# Antibody Fv variants against a DUF3368 domain protein from Cyanophyceae

Target, a DUF3368 domain-containing protein: MIIVSDTSPIHNLAAINHLHLLQQLYGTVLIPEVVYRELTDLNFPVAGATEVQTFIWIQTCPVQDRILVEALSNELDIGEAEAIALAVEMKADQVLIDERRGRMVAARLNLSYTGIINLYS

Starting Fv: VH: QVQLVQSGAEVKKPGASVKVSCKASGYTNTVGLINWVRQAPGQGLEWMGWIMIFNGHTNYAQKVQGRVTMTADTSTSTAYMDLRSLRSDDTAVYYCARAGPGMSLYDMSVWGQGTTVTVSS VL: DIVMTQTPLSLSVTPGQPASISCKSSQSLVLSAGISFLYWYLQKPGQPPQLLIYKASNRFSGVPDRFSGSGSGTDFTLKISRVEAEDVGIYYCMQTSYSPWTFGQGTKVEIK

The site combined strand residues I2, L30 and Q59 to C61 with loop residues such as T28, P62 and Q64, and helical residues including E33, R66, E89 and M90. It offered hydrophobic side chains, backbone groups and charges.

Antibody residues carry H: or L: for the heavy or light chain, target residues have no prefix, and numbering is sequential along each chain. All structures and binding effects here were predicted, not measured. Each design was built on the best so far, called the baseline.

## 1. L:S32D

This swap put a negative charge into CDR-L1. The starting Fv had no reliable pose, so the serine's partners were unknown. With L:S32D, predicted binding appeared essentially unaffected, and the baseline stayed.

The aspartate formed a salt bridge with R66 but also lay against E82, so attraction and repulsion may have cancelled.

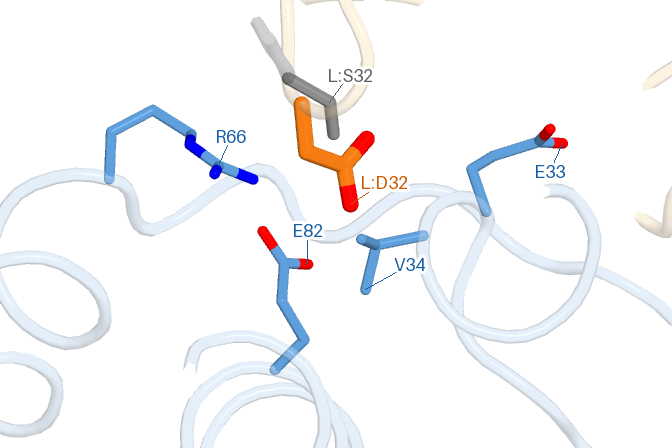
L:S32D with the old side chain in gray, the new in orange, and target residues E33, V34, R66 and E82 in blue. Throughout, dashed lines are the polar contacts of just the one model drawn; the discussion ignores those that don't recur across predictions.

## 2. H:F54N and H:Y106F

A CDR-H2 ring became a short amide, and a CDR-H3 tyrosine lost its hydroxyl; neither original had assignable contacts. The design was predicted to bind less tightly than the baseline and was dropped.

Its pose was also uncertain, leaving no structural explanation and no way to apportion blame.

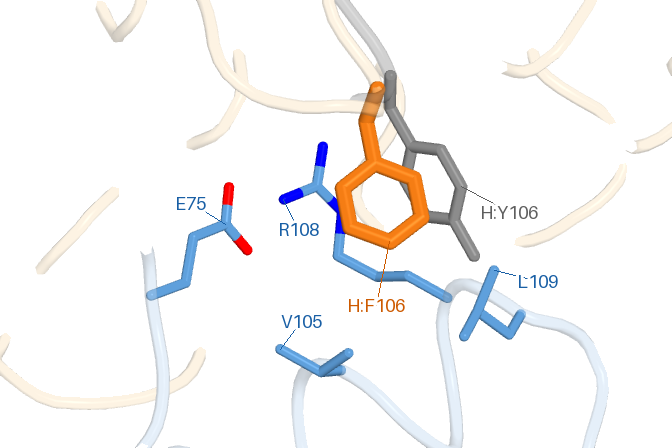
H:Y106F with target E75, V105, R108 and L109, the old binder superimposed on the new pose.

## 3. H:V31S

A CDR-H1 valine, its partners likewise unknown, became a smaller, polar serine. Computed affinity came out lower, so valine stayed.

Losing hydrophobic surface may have mattered, but there was no dependable pose to check that against.

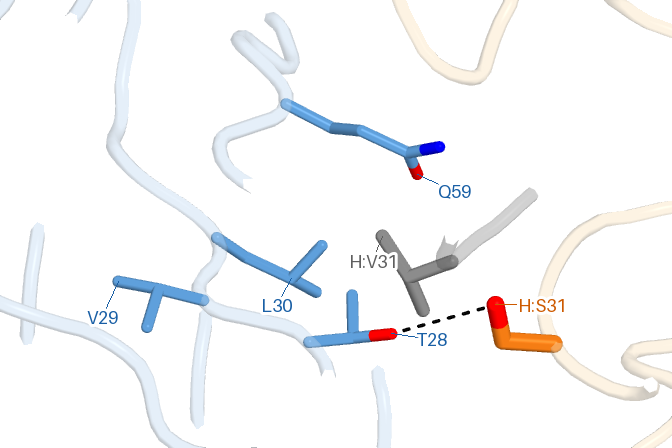
H:V31S with target T28, V29, L30 and Q59.

## 4. L:I35V

This swap trimmed a carbon from a CDR-L1 isoleucine with no established contacts. The prediction was for a probably worse binder, and it was set aside.

The Fv's placement remained unresolved, as did the cause.

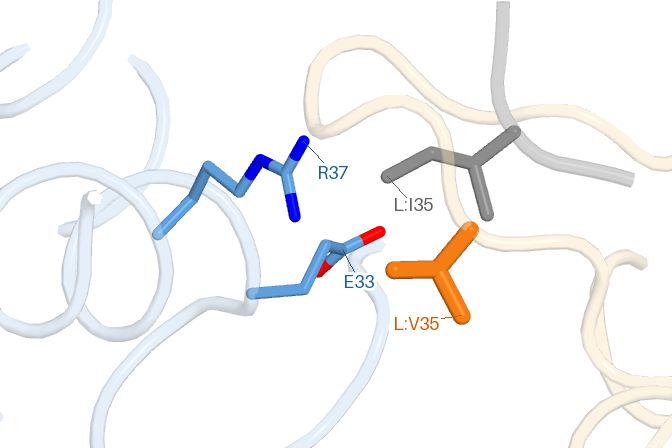
L:I35V with target E33 and R37.

## 5. H:F54Q

The CDR-H2 phenylalanine, still without defined partners, became glutamine. For predicted binding this was strongly beneficial, and the design became the baseline.

The Fv now had a credible pose, with H:Q54 against I2. Glutamine may suit this spot because its methylenes can meet a hydrophobic side chain while its amide stays solvated. Asparagine in design 2 had less reach, though its companion swap clouded the comparison.

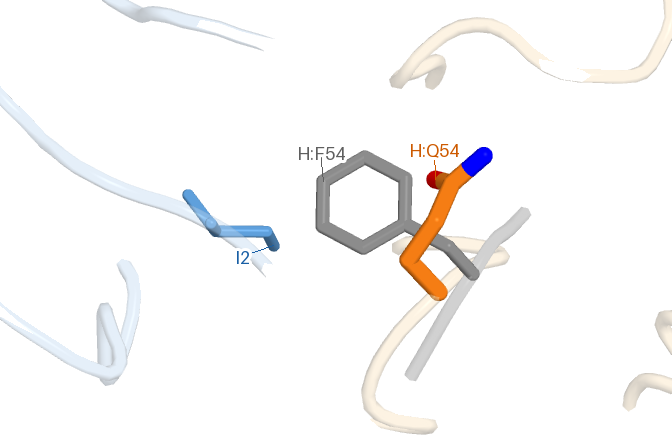
H:F54Q with target I2.

## 6. H:V31P and H:A99D

H:V31 had touched I2 and T28, with a backbone hydrogen bond to the latter, while H:A99 in CDR-H3 only grazed Q59. With both swaps present, modelled binding appeared diminished, and neither was kept.

Proline still touched T28 but lost I2 and the hydrogen bond; the aspartate remained marginal to Q59. Elsewhere H:S104 left T60, although H:Y106 gained a hydrogen bond to E89. Proline's constrained backbone, which lacks an NH, was a plausible culprit, but the added charge could also have contributed.

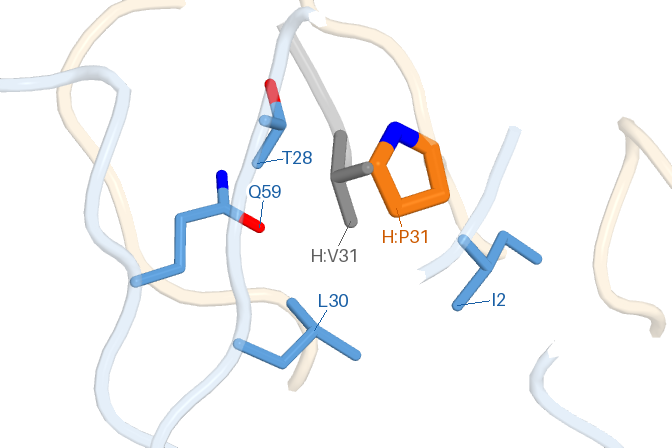
H:V31P with target I2, T28, L30 and Q59.

## 7. H:H57N and H:Y106F

H:H57 in CDR-H2 had hydrogen-bonded to the E89 backbone and rested on M90 and K91. H:Y106 had covered C61, P62, Q64 and M90. This design was predicted to bind far less tightly and was discarded.

The Fv adopted a different pose, with asparagine bonding to the backbone of target residues L109 and N110, and phenylalanine against V105, R108 and L109. Changing both rings around M90 probably undermined the previous arrangement.

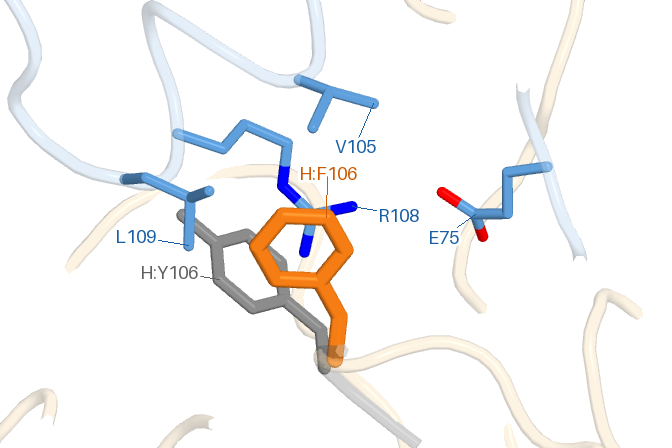
H:Y106F with target E75, V105, R108 and L109, the old binder overlaid on the new pose.

## 8. H:M52I

This CDR-H2 methionine had lain against I2 and M90. With isoleucine, computed affinity was much higher, making this the new baseline.

Isoleucine kept only I2. However, H:V31 and H:M103 gained backbone hydrogen bonds to Q59, and H:T30 also reached it, while H:S104 lost its packing against T60. The shorter, stiffer side chain may have let the neighbouring loops settle around Q59.

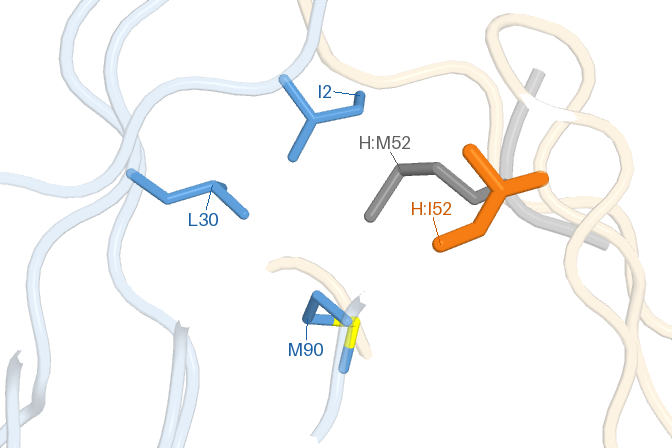
H:M52I with target I2, L30 and M90.

## 9. L:S97G

This swap removed a CDR-L3 side chain at a position that only brushed Q64. It was predicted to be roughly neutral, and serine stayed.

Glycine was equally peripheral, suggesting the side chain contributed little.

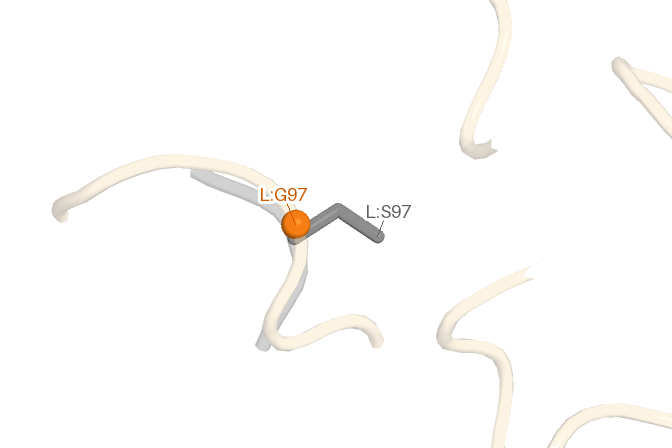
L:S97G, with no target residue near enough to draw.

## 10. L:F37Y and L:Y98L

L:F37 in CDR-L1 had contacted E33 and P62, whereas L:Y98 in CDR-L3 scarcely reached Q64. For predicted binding the pair was beneficial, and both entered the baseline.

The new tyrosine kept P62 but not E33, and leucine remained at the fringe of Q64. H:S104 gained a hydrogen bond to E33, H:N55 met I2, and L:L31 met P62. The benefit may have come from this wider adjustment; neither swap could be credited alone.

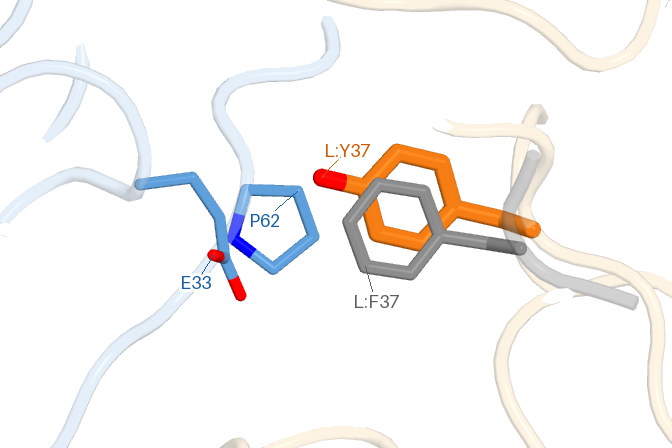
L:F37Y with target E33 and P62.

## 11. H:L105F

H:L105 in CDR-H3 had nestled among target L30, Q59 and C61, hydrogen-bonding backbone to backbone with T60. With phenylalanine, predicted binding appeared diminished, so leucine stayed.

The ring preserved those interactions and reached M90. But H:W50 lost M90, and H:V31, though gaining T28, lost L30 and its bond to Q59. The extra bulk probably displaced its neighbours.

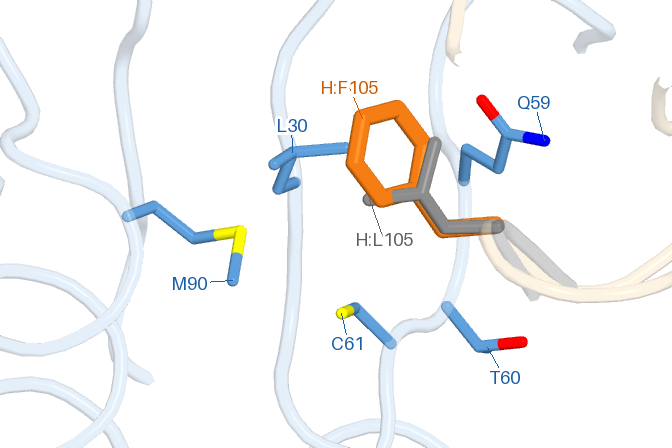
H:L105F with target L30, Q59, T60, C61 and M90.

## 12. H:N29F and L:I35V

H:N29 in CDR-H1 had made a backbone hydrogen bond to T28 and leaned on W57; L:I35 had just skimmed E33. The design was expected to bind far less tightly and was rejected.

Phenylalanine found no stable partner, while valine touched R37. H:V31 shifted from I2 and L30 toward I56 and Q59, losing its hydrogen bond. That suggested a disturbed CDR-H1, although L:I35V alone had also been unfavorable in design 4.

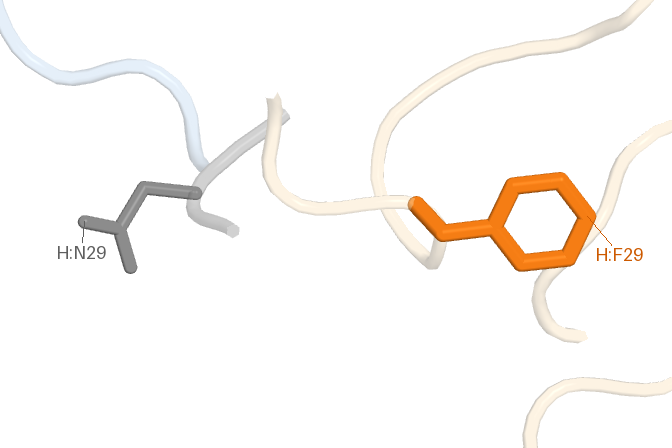
H:N29F, with the old binder superimposed on the new pose and no target residue near enough to draw.

## 13. H:H57Y

The histidine bonded to the E89 backbone and lying along M90 and K91 became tyrosine. Computed affinity was similar, and the baseline stood.

Tyrosine reproduced those contacts, suggesting either polar ring could serve. H:W50 lost M90 and H:N55 lost its bonds to the target backbone, perhaps offset by a new backbone hydrogen bond from L:S99 to Q64.

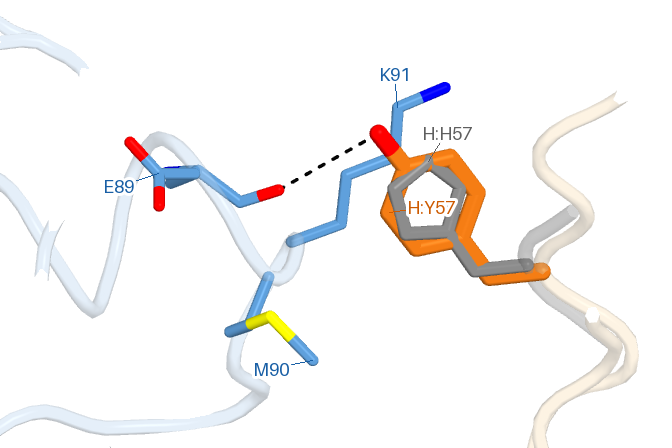
H:H57Y with target E89, M90 and K91.

## 14. H:N55E

H:N55 in CDR-H2 had touched I2 and hydrogen-bonded to the backbone of M90 and K91. Glutamate was modelled as a probably neutral change and was not adopted.

It contacted M1 and I2 and bonded to the M1 backbone instead, approaching the like charge of D93. L:S99 gained a bond to Q64, while H:V31 and H:Q54 lost I2 and H:W50 lost M90. Gains and losses apparently balanced.

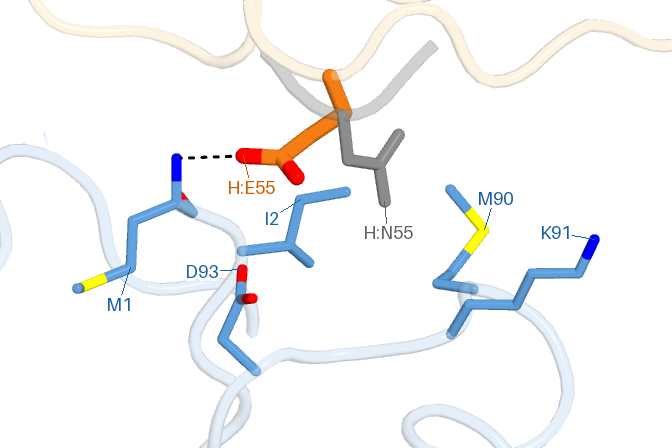
H:N55E with target M1, I2, M90, K91 and D93.

## 15. H:Y106F

This time the tyrosine over C61, P62 and M90 lost its hydroxyl with no companion swap. For predicted binding that was detrimental, and tyrosine stayed.

Phenylalanine held those contacts and added Q64, but H:I52 and H:N55 lost I2, and L:L31 lost P62. The hydroxyl may have helped orient the Fv, though local contacts did not explain how. The result was consistent with designs 2 and 7.

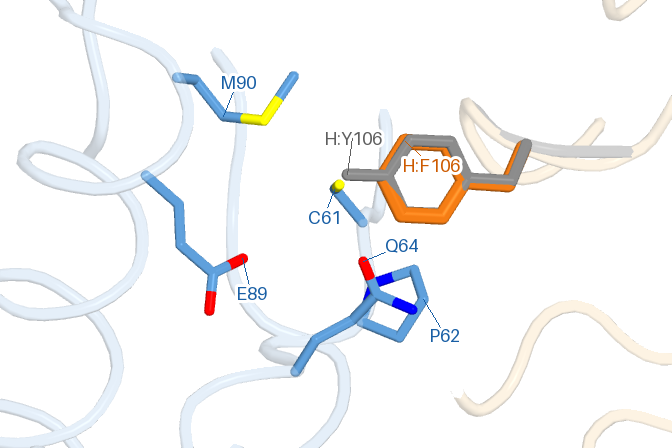
H:Y106F with target C61, P62, Q64, E89 and M90.

## The resulting Fv and the target's preferences

Design 10 ranked best overall, carrying H:M52I, H:F54Q, L:F37Y and L:Y98L. It had a confidently modelled interface and far better predicted binding than the start.

Its sequence: VH: QVQLVQSGAEVKKPGASVKVSCKASGYTNTVGLINWVRQAPGQGLEWMGWIIIQNGHTNYAQKVQGRVTMTADTSTSTAYMDLRSLRSDDTAVYYCARAGPGMSLYDMSVWGQGTTVTVSS VL: DIVMTQTPLSLSVTPGQPASISCKSSQSLVLSAGISYLYWYLQKPGQPPQLLIYKASNRFSGVPDRFSGSGSGTDFTLKISRVEAEDVGIYYCMQTSLSPWTFGQGTKVEIK

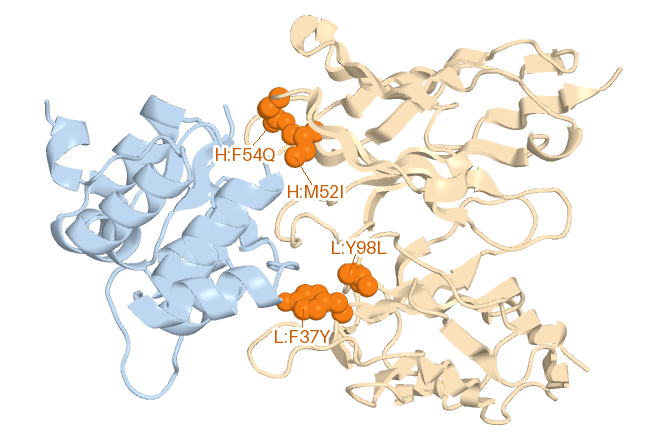
The whole final complex, with the target pale blue, the Fv pale orange, and side chains differing from the start as orange spheres.

The predictions favored compact hydrophobic packing supported by backbone hydrogen bonds. Around I2, that meant valine at H:31, isoleucine at H:52 and glutamine at H:54. CDR-H3 did best with leucine at H:105, bonded to T60, and tyrosine at H:106 over C61, P62 and M90. H:N29 and H:T30 held T28, while histidine or tyrosine at H:57 engaged E89 to K91. H:55 tolerated asparagine or glutamate.

In the favored light chain, L:L31 and L:Y37 covered P62, L:T96 and L:W101 met Q64, and L:K55 formed a salt bridge with E33.

The predictions argued against phenylalanine at H:54, H:105 or H:106 and, in the starting background, against H:V31S and L:I35V. H:N29F, H:V31P, H:F54N, H:H57N and H:A99D were suspect too, but were tested only in pairs. Above all, the models favored side chains that let their neighbours stay seated over those that merely added contacts of their own.